Student: The target is a bacterial STAS domain-containing protein: MNKPVECHIRVDPPWLMINPVGYFAEALGKKLTESVKAVNLQGLKYVIFDFSEAPVVNSNGLAALIDICENLQDTHHLEIGFCKMSNLVLEAFQIAGMNQVGTLFATVEEAKAYFGS

The starting nanobody, numbered sequentially, is: DVQLQESGGGSVQAGGSLTLSCTASGLNGRSYRLGWYRQAPGKERELIATILYDGKTNYKDSVQGRFIITRDNTGDNTKSTVTLQMNRLKPEDTAVYYCNTYNYFTREETWGQGTRVTVSS

Computed backbone of the complex, before any changes:
Amino acid sequence: MNKPVECHIRVDPPWLMINPVGYFAEALGKKLTESVKAVNLQGLKYVIFDFSEAPVVNSNGLAALIDICENLQDTHHLEIGFCKMSNLVLEAFQIAGMNQVGTLFATVEEAKAYFGS
Amino acid sequence: DVQLQESGGGSVQAGGSLTLSCTASGLNGRSYRLGWYRQAPGKERELIATILYDGKTNYKDSVQGRFIITRDNTGDNTKSTVTLQMNRLKPEDTAVYYCNTYNYFTREETWGQGTRVTVSS
Repeated sequence: MNKPVECHIRVDPPWLMINPVGYFAEALGKKLTESVKAVNLQGLKYVIFDFSEAPVVNSNGLAALIDICENLQDTHHLEIGFCKMSNLVLEAFQIAGMNQVGTLFATVEEAKAYFGS
Repeated sequence: DVQLQESGGGSVQAGGSLTLSCTASGLNGRSYRLGWYRQAPGKERELIATILYDGKTNYKDSVQGRFIITRDNTGDNTKSTVTLQMNRLKPEDTAVYYCNTYNYFTREETWGQGTRVTVSS
């Protein structure tokens, strides 16, 4: 059985919580883009991505993620956190320099502690 | 491995100013809180000021308005310099001051060796 791609978004000001589900490739990248566009960003300061249900990313998914993060930062002035990456996702993130795009955290709790300081 | 190099300690008369500096090298990315602790003789070590990558600061009440923490990061995020400007110093500010880092990704903490500040009446 093929697992469907999903993108769960929860708005809890000042937080935007994003939980991609499935293989983070072109399809999930498109789903994420559409889902983020539908969100009212007023009152939000931080975006936290939780990768606990997206254990693998490819180059197309990563390119989409970078584009979304740059838009959230440059146009909407949100700060970006990445949490709960698998070893495979973390390796891809390190090669792509994602620690220059956003801030890496061990857990969502650490991200909230950092940004909520 | 993170390395911390502290400087700027010394002696000063009450009402004077000192600037402490700490260069943190061996960093990887944006996940570090940098800050200063101090330990006066016979007292517990206390956090006095912190600064995040984006410049957000926190101060202990007893130094608020007198101490200013600033942070400069290299563009590749491998090095940061943190400065603590200490103004209107009081004898109560006499302590060993420690530079500190905390990494919110790895949960690792690193301490400087400490620099002594003495404020005389």

Tutor: All structures and outcomes here come from computational prediction, and none is measured.

Student: What does F105Y do? The binder's F105, in CDR3, rests against target L90, L104 and F105.

Tutor: It is predicted to impair binding severely, leaving no reliable binding arrangement. Tyrosine adds only a hydroxyl, so this nonpolar patch probably tolerates extra length or polarity poorly.

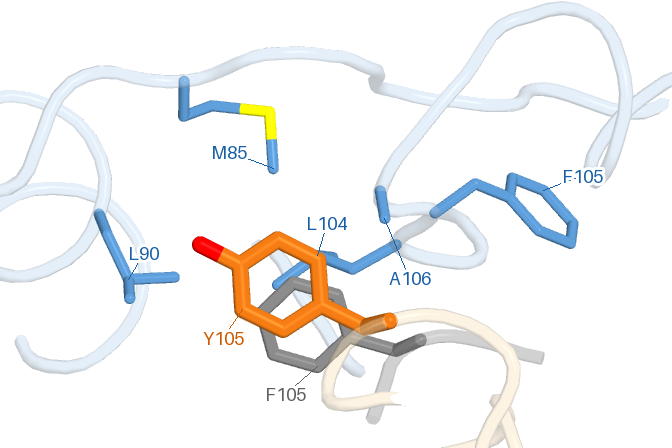
F105Y beside target L90, L104 and F105, with the old side chain gray, the new one orange and target residues blue. These views use one predicted model apiece and draw its polar contacts as dashes; some don't hold up in repeat predictions, and the text doesn't count them.

Student: And Y102L/F105H? Besides changing that phenylalanine, it replaces CDR3's Y102, which hydrogen-bonds to target E110.

Tutor: This variant scores far below the parent sequence, and its position on the target is uncertain. Leucine cannot make the hydrogen bond, and histidine is more polar than phenylalanine. Either could be responsible.

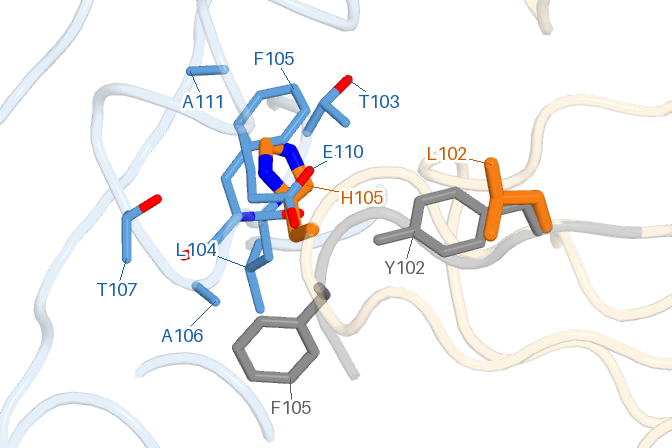
Y102L/F105H laid onto the earlier pose, near target L104, F105 and E110.

Student: What about R30Y/K56H? In CDR1, R30 lies against target T103 and hydrogen-bonds to the Q100 backbone and, through its own backbone, to Y114. In CDR2, K56 bonds to the target's F115 backbone and touches S117.

Tutor: It comes out far behind in the prediction, with no dependable pose. Rings may lack the reach of those long, flexible, positive side chains, though the two effects cannot be separated.

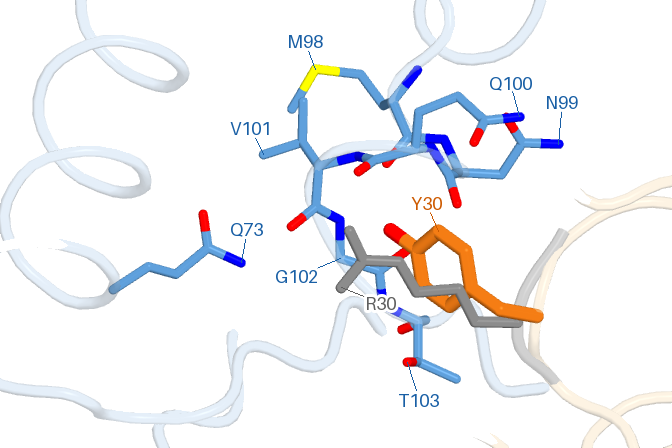
R30Y laid onto the earlier pose, near target Q100, G102 and T103.

Student: How does Y53N/Y102H fare? CDR2's Y53 has a backbone hydrogen bond to target Y114, and Y102 has its bond to E110.

Tutor: It scores far lower, and the model cannot place it with confidence. Histidine may be too short to reach E110. Asparagine keeps the backbone, so the contacts do not explain any cost at 53.

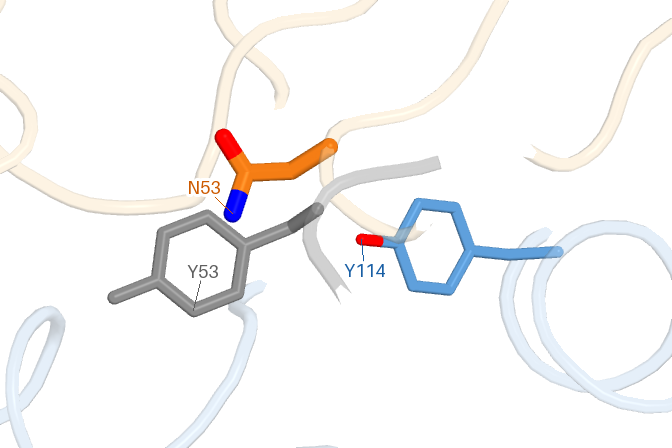
Y53N near target Y114.

Student: What if Y102L is made alone, replacing that partner of target E110?

Tutor: Predicted binding is greatly impaired, again without a settled pose. This substitution is therefore damaging even without F105H. The tyrosine's hydroxyl probably matters as a donor to the glutamate, although its ring may contribute too.

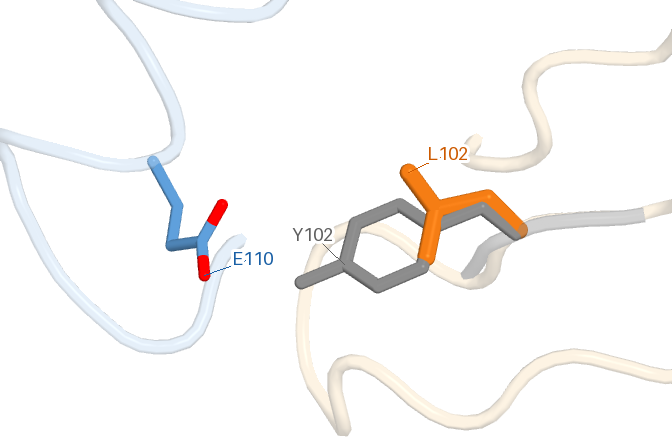
Y102L laid onto the earlier pose, near target E110.

Student: What happens with Y53H/D54H? Y53 bonds to target Y114 through its backbone, while D54 sits against target E79, another negative residue.

Tutor: The variant comes out behind. H53 keeps the backbone bond, and H54 lies against target Y114 and F115. R30 gains a salt bridge to target E79 and contact with G102, and K56 bonds to the target's G116 backbone. These gains do not explain the decline, but they show that removing a charge repulsion is no guarantee of improvement.

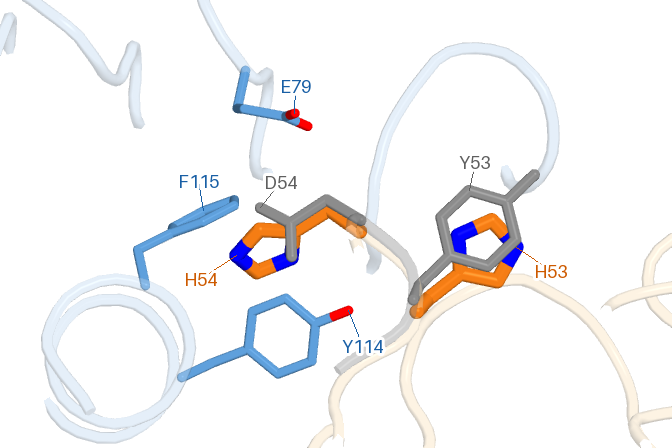
Y53H/D54H near target E79, Y114 and F115.

Student: And F105L, where the binder's ring meets target L90, L104 and F105?

Tutor: It is predicted to improve binding and joins the parent sequence. Leucine touches the same residues. Being smaller and still nonpolar, it may fit the patch more comfortably.

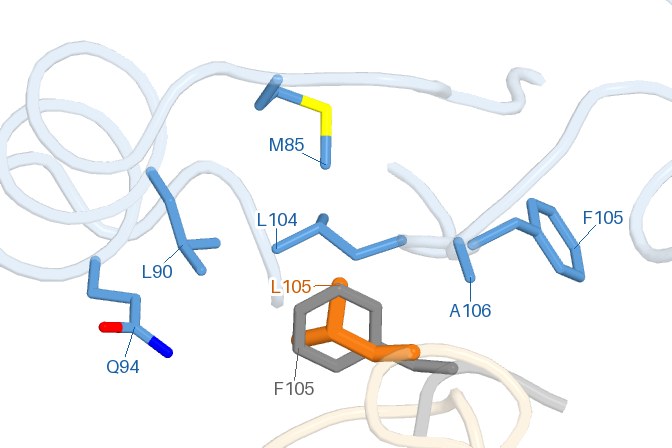
F105L beside target L90, L104 and F105.

Student: What does G29Y/L105I do? CDR1's G29 only grazes target N99, and L105 occupies the nonpolar patch.

Tutor: It scores far below the new parent sequence, with no convincing pose. Isoleucine branches closer to the backbone and may fit poorly, or tyrosine may crowd CDR1. This pair cannot tell us which.

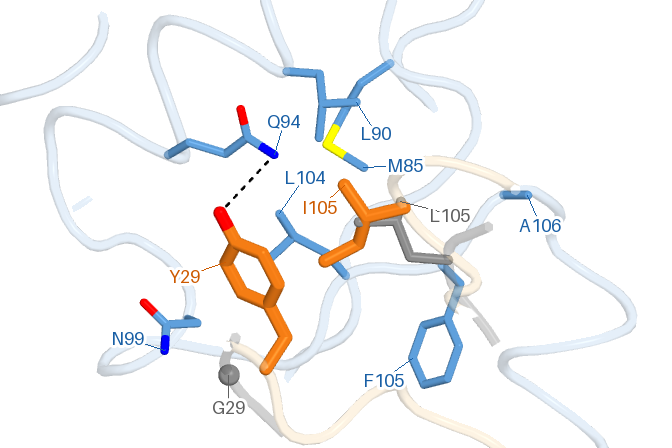
G29Y/L105I near target L90, N99, L104 and F105.

Student: How about L52I/Y53W/D54Q in CDR2? In the parent sequence, L52 rests on target Y114, Y53 just brushes it, and D54 is close to the like-charged E79.

Tutor: That comes out far ahead in the prediction, and all three substitutions are carried forward. I52 still rests on target Y114, and W53 makes a backbone hydrogen bond to it. Q54 lies against target E79 and Y114 and hydrogen-bonds to T103 and Y114. R30 gains contact with target G102, and K56 a bond to the G116 backbone. Exchanging a repelled charge for a neutral amide plausibly helps, but the credit belongs to the set.

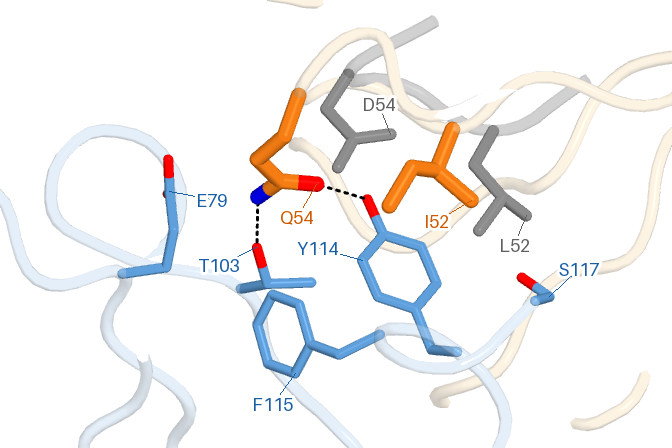
L52I and D54Q near target E79, T103 and Y114.

Student: And G29K/R33M/L105F? G29 skims target N99, CDR1's R33 has no consistent partner, and L105 sits against target L90, L104 and F105.

Tutor: It is predicted to impair binding sharply, and no trustworthy pose emerges. Restoring phenylalanine reverses an earlier gain, but the starting design bound confidently with it in the model, so the CDR1 substitutions may well contribute.

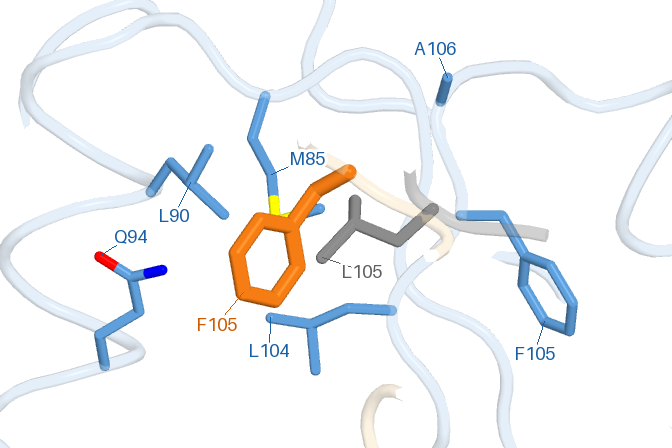
L105F beside target L90, L104 and F105.

Student: What does Y32L do? This CDR1 tyrosine makes only glancing contact with target Y114.

Tutor: It falls far behind the parent sequence. L32 has no stable target contact, and other interactions disappear: N28's hydrogen bond to target N99, W53's backbone bond to Y114, and Q54's contact with E79. The tyrosine probably supports the shape of the binding loops.

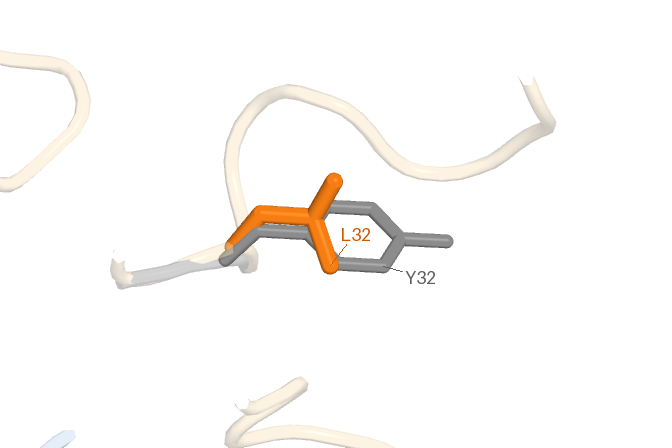
Y32L, with the old binder laid onto the new pose and no target residue close enough to draw.

Student: What about G29L/R33K? G29 still just grazes target N99, and R33 has no regular contact.

Tutor: This variant scores above the parent sequence and replaces it. L29 makes no lasting contact, and K33 only brushes target S117. However, R30 gains hydrogen bonds to target T103 and the N99 backbone, which framework N77 now also bonds to. The bonds from D76 and N77 to target Q100 are lost, as is K56's to G116. The benefit may be indirect, through a repositioned CDR1, and neither substitution is isolated.

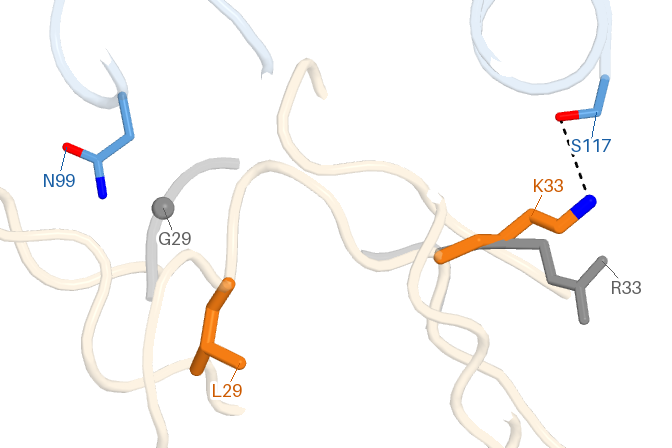
G29L/R33K near target N99 and S117.

Student: How does Y104D/R107H turn out? CDR3's Y104 lies against target F105, E110, A113 and Y114 and pairs backbone to backbone with A106. R107 forms a salt bridge with target E110.

Tutor: It scores far lower, and its placement becomes unreliable. Aspartate removes a broad ring and brings negative charge near E110, while mostly neutral histidine is a poor replacement in a salt bridge. Both are plausible costs.

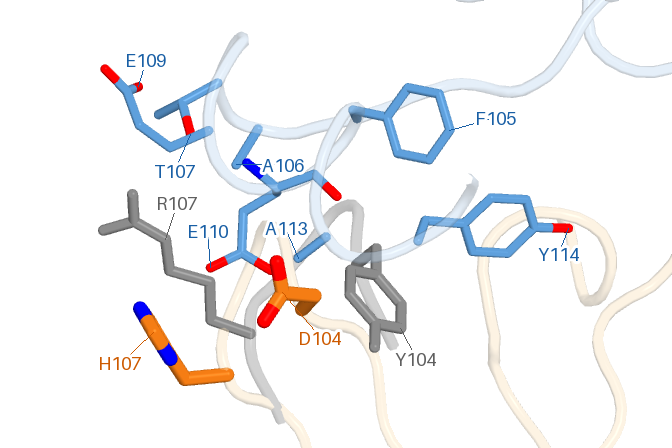
Y104D/R107H laid onto the earlier pose, near target F105, E110, A113 and Y114.

Student: And R30D? R30 now hydrogen-bonds to target T103 and the N99 and Q100 backbones, lies along G102 and T103, and bonds to Y114 through its own backbone.

Tutor: The prediction puts it far behind. D30 merely brushes target N99 and Y114. N28 loses its bond to target N99, W53 its bond to Y114, and Q54 its contact with E79. Short, negative aspartate cannot donate hydrogen bonds to backbone carbonyls as arginine does, and losing this anchor seems to loosen its neighbors.

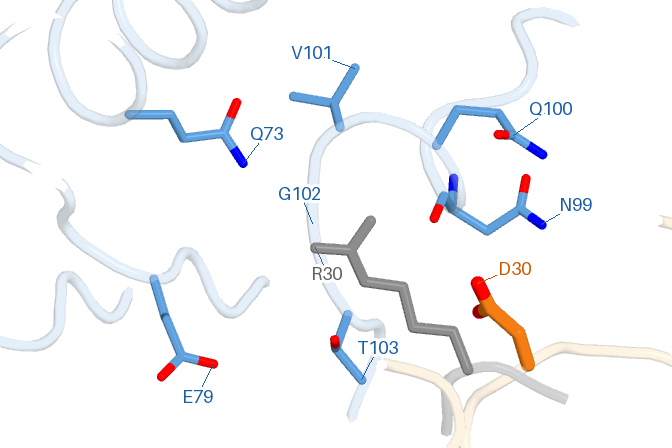
R30D near target E79, N99, Q100 and T103.

Student: What does N28G do? CDR1's N28 hydrogen-bonds to target N99.

Tutor: It is predicted to impair binding greatly. Glycine is left with only faint contact to N99. The lost bond is the likely cause, perhaps along with a more flexible loop.

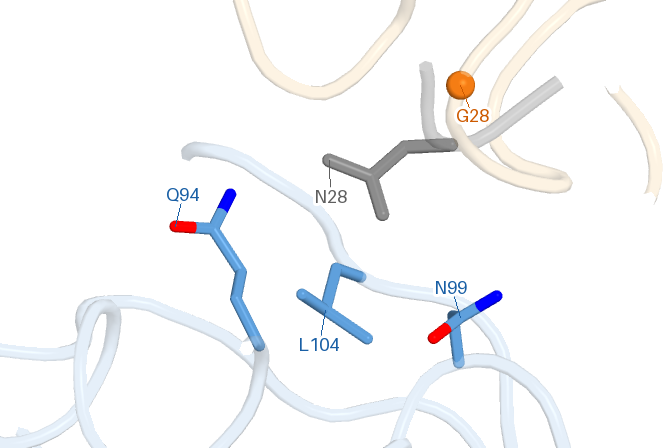
N28G near target Q94, N99 and L104.

Student: What about Y102K/L105H/R107H? Y102 and R107 both engage target E110, and L105 now rests on target L104 and F105.

Tutor: It comes out far behind, with no well-defined pose. Lysine could in principle pair with E110, but both existing partners are replaced while a polar ring enters the nonpolar patch. The individual costs are unknown.

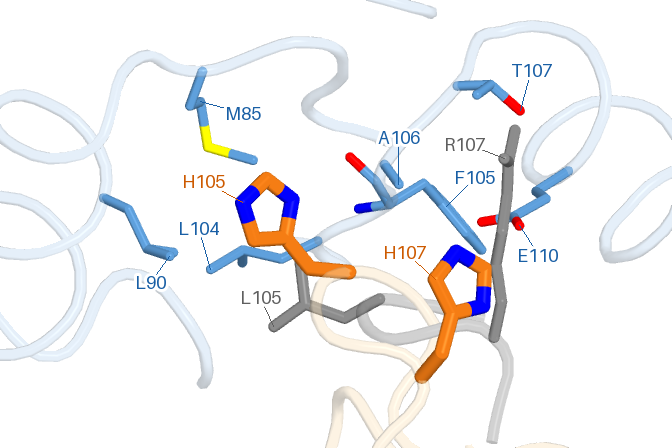
L105H and R107H near target L104, F105 and E110.

Student: Which design is best overall?

Tutor: The one combining G29L/R33K/L52I/Y53W/D54Q/F105L, which scores far above the start and has a confidently predicted interface: DVQLQESGGGSVQAGGSLTLSCTASGLNLRSYKLGWYRQAPGKERELIATIIWQGKTNYKDSVQGRFIITRDNTGDNTKSTVTLQMNRLKPEDTAVYYCNTYNYLTREETWGQGTRVTVSS

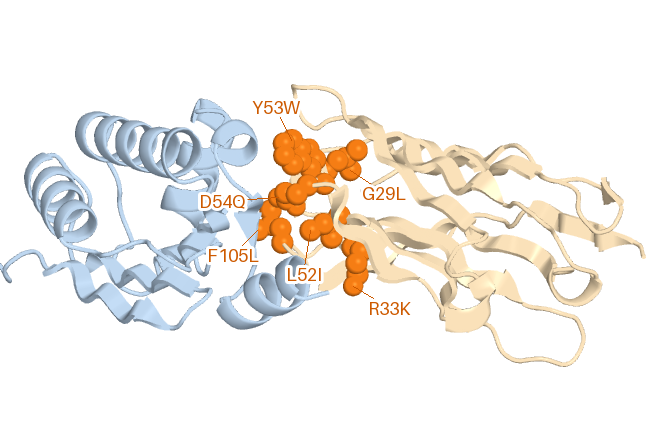
The final complex, with the target pale blue, the binder pale orange and side chains that differ from the start as orange spheres.

Student: So what does this target want from a binder?

Tutor: In CDR1, the predictions favor an amide at 28 for target N99, and a long, positive hydrogen-bond donor at 30 for the stretch from target N99 to T103. S31 bonds to the target's L104 backbone, and Y32 appears to provide aromatic support.

In CDR2, they favor I52, W53 and neutral Q54 together around target Y114 and E79, with K56 reaching the target's F115 backbone.

In CDR3, they favor tyrosine at 102 and leucine at 105, the latter against target L104 and F105. The Y104 ring and R107's salt bridge to target E110 also look worth keeping, though they were only changed in combinations.

The predictions argue against polar rings at 105, negative charge at 30, removing the donors to target E110 or N99, and assuming that a residue with little target contact is free to change.